Designing a nanobody against a Bacillaceae pyridoxamine 5'-phosphate oxidase

How can a binder grip a surface where charged and greasy side chains lie side by side? This site on a Bacillaceae pyridoxamine 5'-phosphate oxidase mixes lysines, leucines and glutamines on its strands with acidic loop residues and a serine and threonine on a helix. Covering it means burying nonpolar surface without stranding polar groups. All structures and binding effects here are computed, and none has been tested experimentally.

Target sequence (possibly one domain of the protein): MMIDDDMRRVIEEQRLAFVATVCPDGSPNLSPKGTIAVWEEEHLVFLHLYSHGTVSNLEQNSSIELNVVDPIRRKGYRFKGKAQILKSGSTYNKIVEHFKQSRGTDPSRIKAVVLVKVLQSASLISPAYDDMSSEEEIARRWKQHYDELLGY

Starting nanobody: QVQLQESGGGLVQPGGSLRLSCAASGDIFDIYISGWYRQAPGHQRELVAVKYGKNIEDYTESVKGRFTISRDNARKMVYLQMNSLKPEDTAVYYCNAKIVRSRRNLLREYDYWGQGTQVTVSS

Structure prediction before any mutation:
Amino acid sequence: MMIDDDMRRVIEEQRLAFVATVCPDGSPNLSPKGTIAVWEEEHLVFLHLYSHGTVSNLEQNSSIELNVVDPIRRKGYRFKGKAQILKSGSTYNKIVEHFKQSRGTDPSRIKAVVLVKVLQSASLISPAYDDMSSEEEIARRWKQHYDELLGY
Amino acid sequence: QVQLQESGGGLVQPGGSLRLSCAASGDIFDIYISGWYRQAPGHQRELVAVKYGKNIEDYTESVKGRFTISRDNARKMVYLQMNSLKPEDTAVYYCNAKIVRSRRNLLREYDYWGQGTQVTVSS
């Protein structure tokens, strides 16, 4: 299974993916997507709301990589795959309905659904775990850091 | 380096059934999208069915409930079960696959088509 339960949890908790696509000249493009979700057993999805550059690249080259990271626990996952742009059909409609019901998304704002078949996944783990620091200690340090940034 | 070969077409009476097969051969790591298209004389090629994954597929409206796309990944086969055939289903049917040929180069994508198989539904 390319997408396990912990990956599902992290994706649903963070709701932010950094999405890499290939430009026509071969250079990278990187864009954050807040509509990331797991779809079925093998796919990720995100919505095209204002993602012209990302979608344009995928229409020319369907190769895609996504990172979803937990900045507090300093862990996450990377996903490499192939994207399909959906603009109609039953799969499109089911995904749109899911976002309407689960996230309150206005369907009229959705220009397309990006359906990603995951071909490879891997963990992203901070080197801090190499010195035997516990997840709890690492999370405490980074929570304090962000609390301080926000003035708490 | 990848070839798609359709089989299973033929002549059938209205209400009959046919099962089309598409054998994929060559350097294949993953077939991440597969589908069937058809073209009748004087018409543009149209999508019939597409399979995105294990449980994710779409059909053109005119074949919903009558046609079923399926795939055998181990044998690299794609199928189209066509039931309750109508004269309007008469066309050349083409297999299509979007594939990754090698785990070592996931950035490359390839789009392949078969040569087509004739399906004729006549009374």

Numbering runs sequentially along each chain, without an antibody scheme. Every swap is in the binder and is made on the incumbent, the best design so far.

Variant 1. Is complex formation favoured or disfavoured by D to K at position 30 with K to N at position 54? Result: Strongly disfavoured, in the prediction. In the incumbent, D30 of CDR1 forms a salt bridge with target K117 and rests against target L119, while K54 of CDR2 pairs with target E41. The variant has no reliable docked position. Both charge pairs are removed and a lysine is placed near a lysine, which may explain the loss, though neither swap is tested alone.

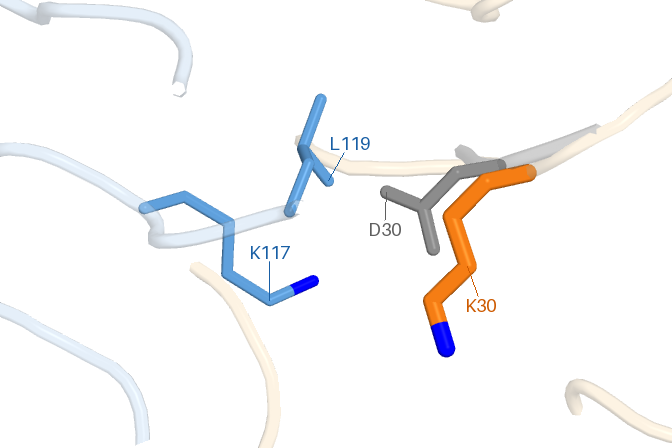
D to K at position 30, overlaid on the earlier pose near target K117 and L119, with the old side chain gray, the new one orange and target residues blue. Only one of the repeated predictions is pictured each time, with dashes for its possible hydrogen bonds; the text follows the consensus of the predictions, so the two can differ.

Variant 2. Is binding preserved with G to A at position 53 and L to F at position 106? Result: No, predicted binding is greatly reduced. Binder G53 in CDR2 only grazes target E42 and H43. Binder L106 in CDR3 lies against target K80 and Q120, and its backbone hydrogen-bonds to target S63 and K82. Both replacements add bulk, so crowding is possible, but the variant's placement is too uncertain to show it.

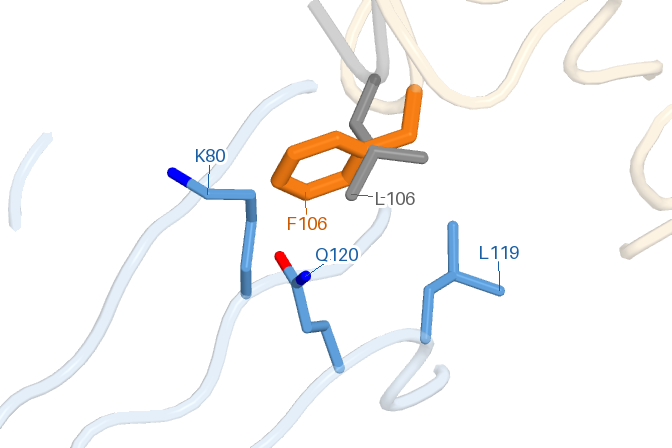
L to F at position 106, overlaid on the earlier pose with target K80, L119 and Q120.

Variant 3. Is D to L at position 58 neutral for binding? Result: No, it is predicted to be highly detrimental. Binder D58 in CDR2 hydrogen-bonds to target S90 and T91 on the helix, including the backbone of T91. Leucine is similar in size, but its side chain cannot accept hydrogen bonds, and no convincing complex emerges. This single swap suggests that the helix needs a polar partner.

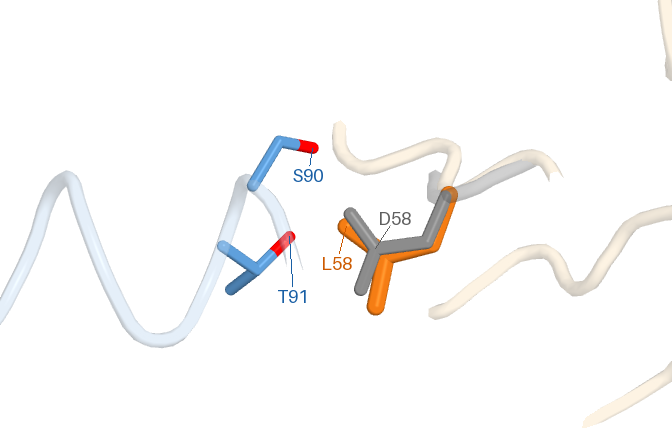
D to L at position 58, overlaid on the earlier pose with target S90 and T91.

Variant 4. Would K to Y at position 54 with L to F at position 107 make a stronger or weaker binder? Result: Much weaker, as modelled. Tyrosine cannot reproduce the salt bridge from binder K54 to target E41. Binder L107 in CDR3 hydrogen-bonds to target S63 and K82 through its backbone, which phenylalanine could also do in principle. The lost charge is thus a suspect, but the variant docks too uncertainly to tell.

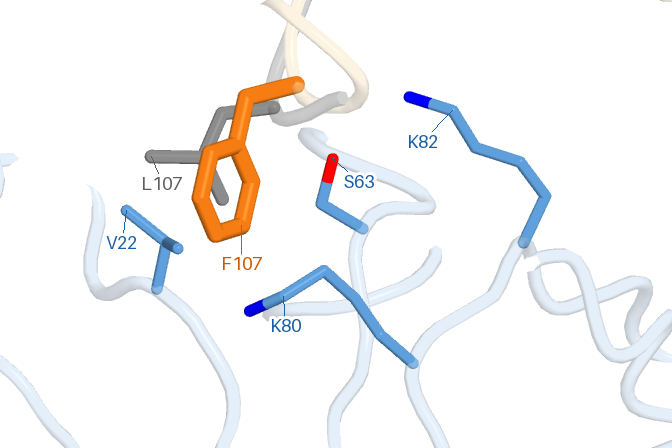
L to F at position 107, with target V22, S63, K80 and K82.

Variant 5. Do N to G at position 105 and L to F at position 107 favour or disfavour the complex? Result: They are predicted to favour it, and this becomes the incumbent. Binder position 105 in CDR3 makes no lasting target contact before or after. Binder F107 keeps the backbone bond to target K82, loses the one to S63, and lays its ring against K80, L119 and Q120, whose carbon-rich portions plausibly suit it. Elsewhere, binder Y32 gains hydrogen bonds to the backbone of target A83 and Q84, binder V100 shifts from target K82 to L119, and binder L106 lets go of target K80 and K82. Since F107 also appears in variant 4, its value may depend on keeping K54 or on the flexibility of G105.

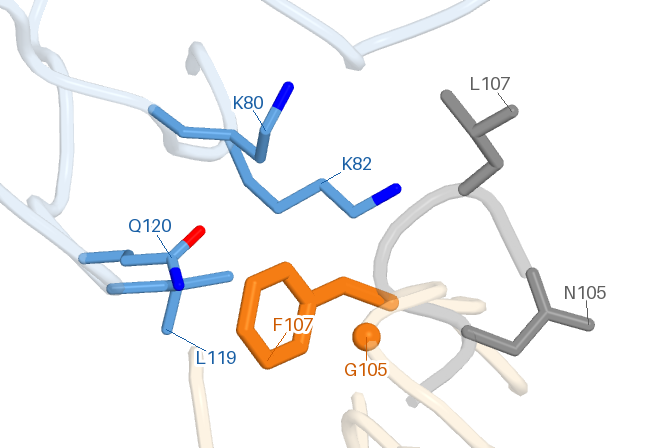
L to F at position 107 and N to G at position 105, with the old binder overlaid on the new pose near target K80, K82, L119 and Q120.

Variant 6. Does binding survive Y to L at position 52 with I to S at position 56? Result: No, computed binding falls sharply. In CDR2, binder Y52 covers target Q84, L86 and L115 and makes a backbone hydrogen bond to H43. Binder I56 nestles against target W39, E40, H43 and T91. Shrinking both probably removes too much nonpolar contact, and the variant finds no dependable fit.

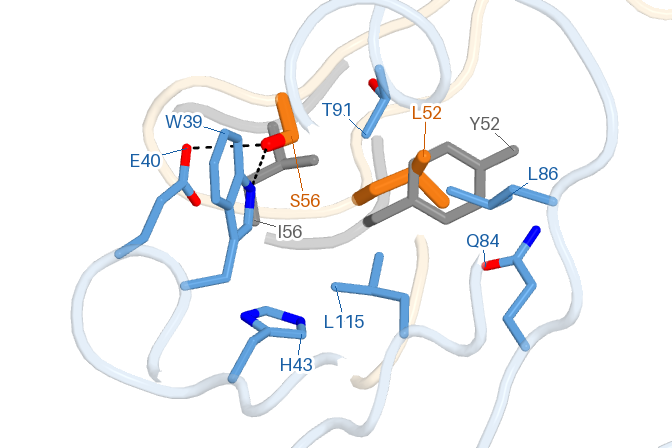
Y to L at position 52 and I to S at position 56, with target W39, E40, H43, Q84, L86, T91 and L115.

Variant 7. Is I to T at position 33 a neutral change? Result: No, the predicted harm is large. Binder I33 in CDR1 sits against target Q84. Threonine keeps the branched shape but is smaller and more polar, and the complex can no longer be placed with confidence. So modest a contact hardly explains the effect; isoleucine may also support the binder's own loops.

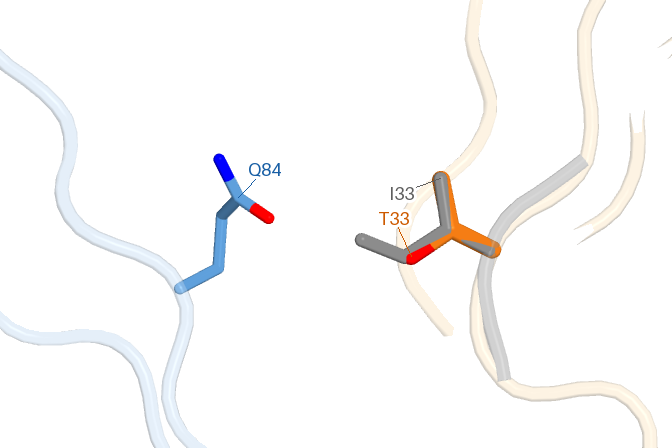
I to T at position 33, overlaid on the earlier pose with target Q84.

Variant 8. With I to L at position 33 and D to G at position 58, would you expect a stronger or weaker binder? Result: Far weaker, by prediction. Leucine reshapes the side chain that meets target Q84, while glycine removes the carboxylate that bonds to target S90 and T91. No trustworthy arrangement remains. The loss agrees with variant 3, although position 33 may contribute too.

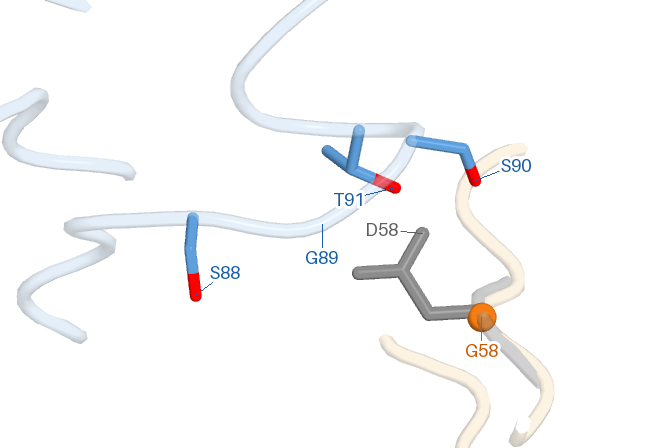
D to G at position 58, overlaid on the earlier pose with target S88, G89, S90 and T91.

Variant 9. Is complex formation favoured or disfavoured by Y to N at position 52? Result: Heavily disfavoured, as computed. Asparagine could still offer a backbone bond to target H43, but it is too short and polar to replace a ring spanning target Q84, L86 and L115. The docking becomes uncertain with this swap alone, which suggests that the ring's coverage matters.

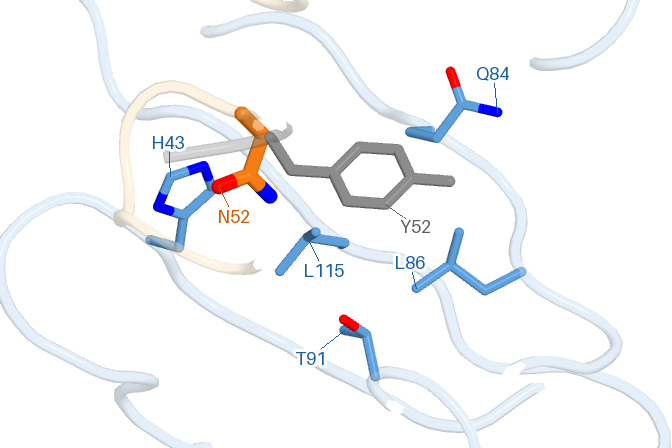
Y to N at position 52, overlaid on the earlier pose with target H43, Q84, L86, T91 and L115.

Variant 10. Is binding preserved with F to Y at position 29 and S to L at position 102? Result: Preserved and improved in the prediction, so both swaps are carried forward. Binder position 29 in CDR1 just brushes target L119 with either ring, and position 102 in CDR3 has no persistent target contact with either residue. The contacts do not explain the gain.

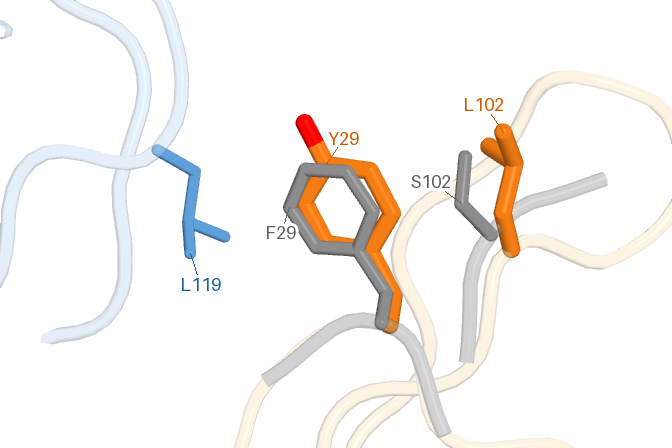
F to Y at position 29 and S to L at position 102, with target L119.

Variant 11. Are F to T at position 107 and E to Y at position 109 neutral together? Result: No, they are predicted to be very damaging. Threonine offers much less surface than binder F107 presents to target K80, L119 and Q120. Tyrosine replaces binder E109, the CDR3 carboxylate that hydrogen-bonds to target S62. Either change could account for the lack of a well-defined complex.

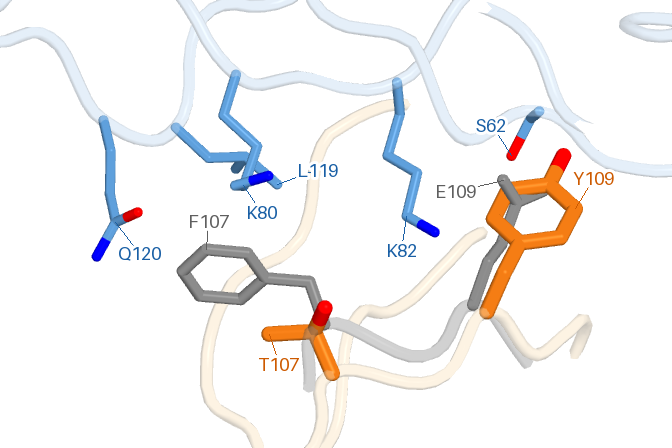
F to T at position 107 and E to Y at position 109, overlaid on the earlier pose with target S62, K80, K82, L119 and Q120.

Variant 12. Would Y to F at position 32 give a stronger or weaker binder? Result: Stronger, as modelled, and it takes over as incumbent. Binder Y32 in CDR1 hydrogen-bonds to the backbone of target K82, A83 and Q84 while lying against K82 and K117. Phenylalanine gives up those bonds, keeps the lysine contacts and also presses against A83. A buried hydroxyl must shed its water, so its bonds may not repay their cost here, or the plain ring may simply seat better.

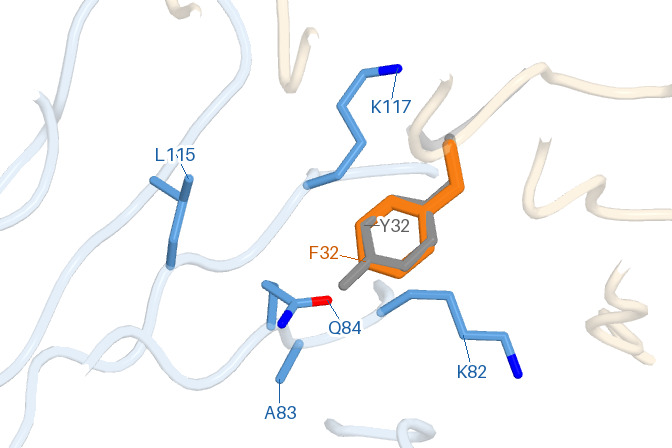
Y to F at position 32, with target K82, A83, Q84, L115 and K117.

Variant 13. Do F to D at position 32 and Y to G at position 52 favour or disfavour the complex? Result: They are predicted to disfavour it strongly. The binder loses the ring facing target K82, A83 and K117 and the ring covering target Q84, L86 and L115. Aspartate might seem a natural partner for the lysines, yet no credible docking results. Given variant 9, the change at 52 could be enough to explain this.

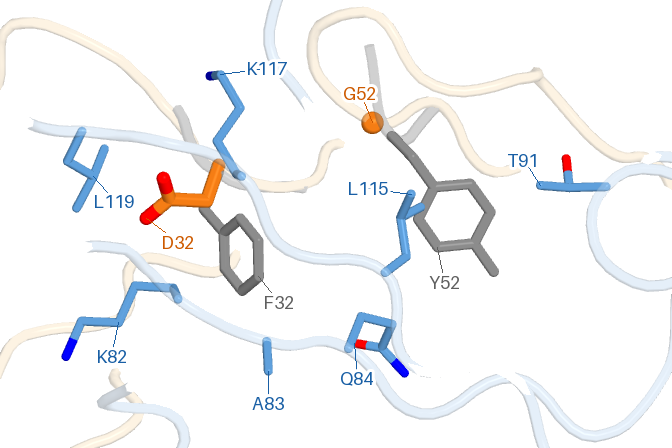
F to D at position 32 and Y to G at position 52, overlaid on the earlier pose with target K82, A83, Q84, T91, L115, K117 and L119.

Variant 14. Is binding retained with F to M at position 32 and F to T at position 107? Result: No, predicted binding drops steeply. Methionine is nonpolar but lacks the flat face that binder F32 offers target K82, A83 and K117. Threonine again removes the ring beside target K80, L119 and Q120. The binder's position becomes unreliable, and because T107 also features in variant 11, methionine cannot be judged separately.

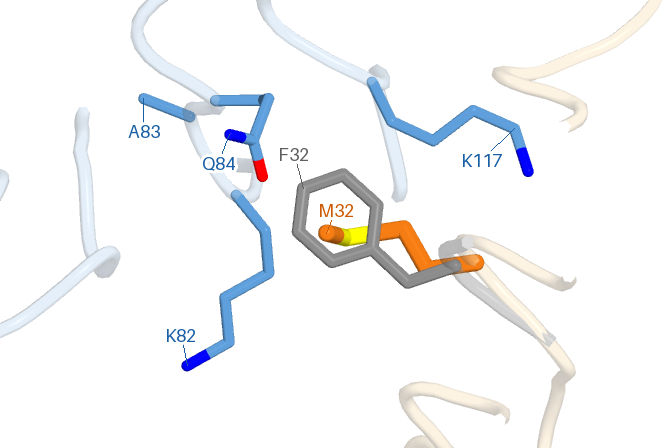
F to M at position 32, overlaid on the earlier pose with target K82, A83, Q84 and K117.

Variant 15. Is D to P at position 58 with F to Y at position 107 neutral for binding? Result: No, the computed penalty is severe. Proline cannot replace the bonds from binder D58 to target S90 and T91, and it constrains the backbone. Tyrosine adds a hydroxyl to the ring facing target K80, L119 and Q120. No secure fit is found, and variants 3 and 8 make position 58 the likelier cause.

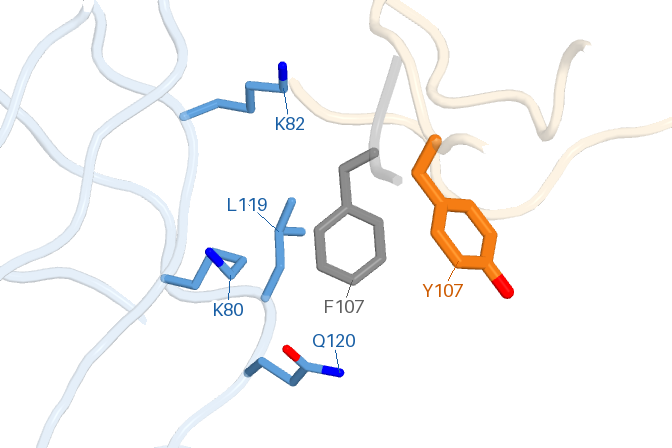
F to Y at position 107, overlaid on the earlier pose with target K80, K82, L119 and Q120.

Variant 16. Would D to S at position 30 with G to D at position 53 yield a stronger or weaker binder? Result: Much weaker, in the prediction. Binder S30 loses the salt bridge to target K117 and only skims K117 and L119. Binder D53 touches and hydrogen-bonds to target H43 but brings its negative charge near target E42. Binder Y52 loses its backbone bond to H43, while binder E57 and D58 gain bonds to target S90. The new bonds apparently cannot offset these losses and the repulsion.

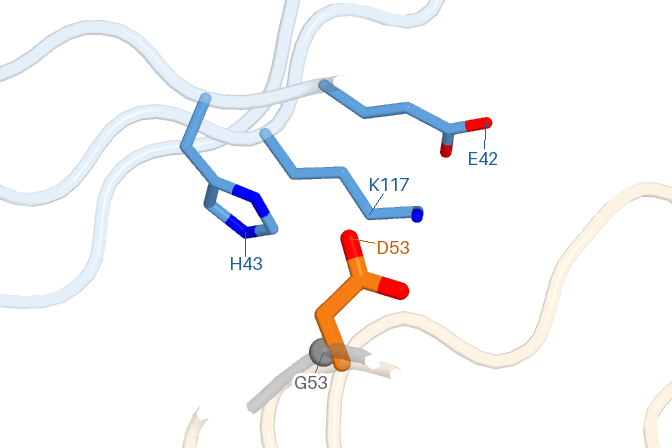
G to D at position 53, with target E42, H43 and K117.

Variant 17. Is complex formation favoured or disfavoured by I to L at position 33 with F to Y at position 107? Result: Disfavoured, as modelled. Binder L33 scarcely reaches target Q84. Binder Y107 keeps its contacts with target K80 and L119 and its backbone bond to K82, but no longer lies against Q120. Looser packing at either position may be responsible. Both swaps allow a defined complex here, which further implicates position 58 in variants 8 and 15.

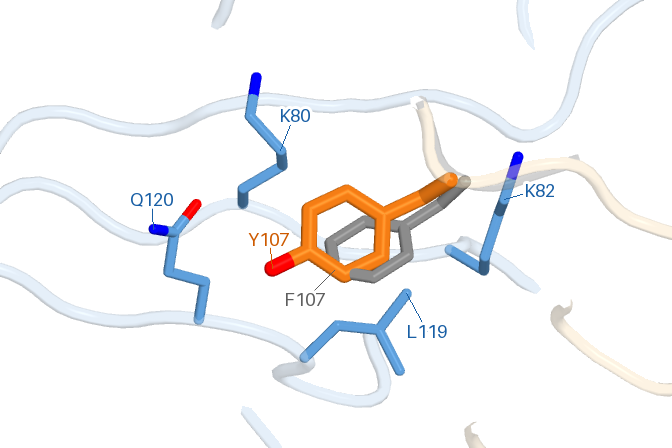
F to Y at position 107, with target K80, K82, L119 and Q120.

The best design overall is variant 12. It carries F to Y at position 29, Y to F at position 32, S to L at position 102, N to G at position 105 and L to F at position 107. It is predicted to bind far better than the starting nanobody, with moderate confidence in the modelled interface.

Final nanobody: QVQLQESGGGLVQPGGSLRLSCAASGDIYDIFISGWYRQAPGHQRELVAVKYGKNIEDYTESVKGRFTISRDNARKMVYLQMNSLKPEDTAVYYCNAKIVRLRRGLFREYDYWGQGTQVTVSS

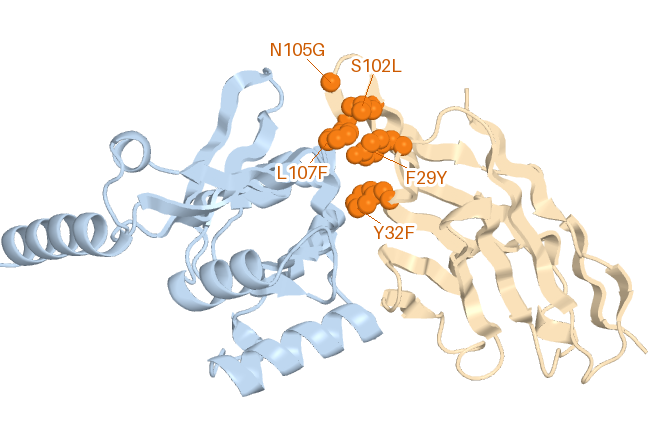
The whole final complex, with the target pale blue, the binder pale orange and side chains that differ from the start as orange spheres.

What does this target want from a binder? The predictions favour aromatic rings over its strands: phenylalanine at binder position 32 against target K82, A83 and K117, tyrosine at 52 over Q84, L86 and L115, and, in the company of G105, phenylalanine at 107 against K80, L119 and Q120. Isoleucine is favoured at binder position 33, beside target Q84, and binder Y29, I56 and V100 complete the packing. Among polar contacts, the best support is for binder D58 at target S90 and T91. Binder D30 at target K117 and binder E109 at target S62 also look worth keeping, as does binder K54, although it has no steady contact in the final model. These three are changed only in paired swaps, so their roles are less certain.

The predictions argue against replacing the rings with small residues, making binder position 33 polar or removing the carboxylate at 58. Paired swaps also suggest avoiding positive charge near target K117 and anything larger than glycine at binder position 53, especially an acid beside target E42. On this surface, a well-seated ring can be predicted to do better than one that makes extra hydrogen bonds.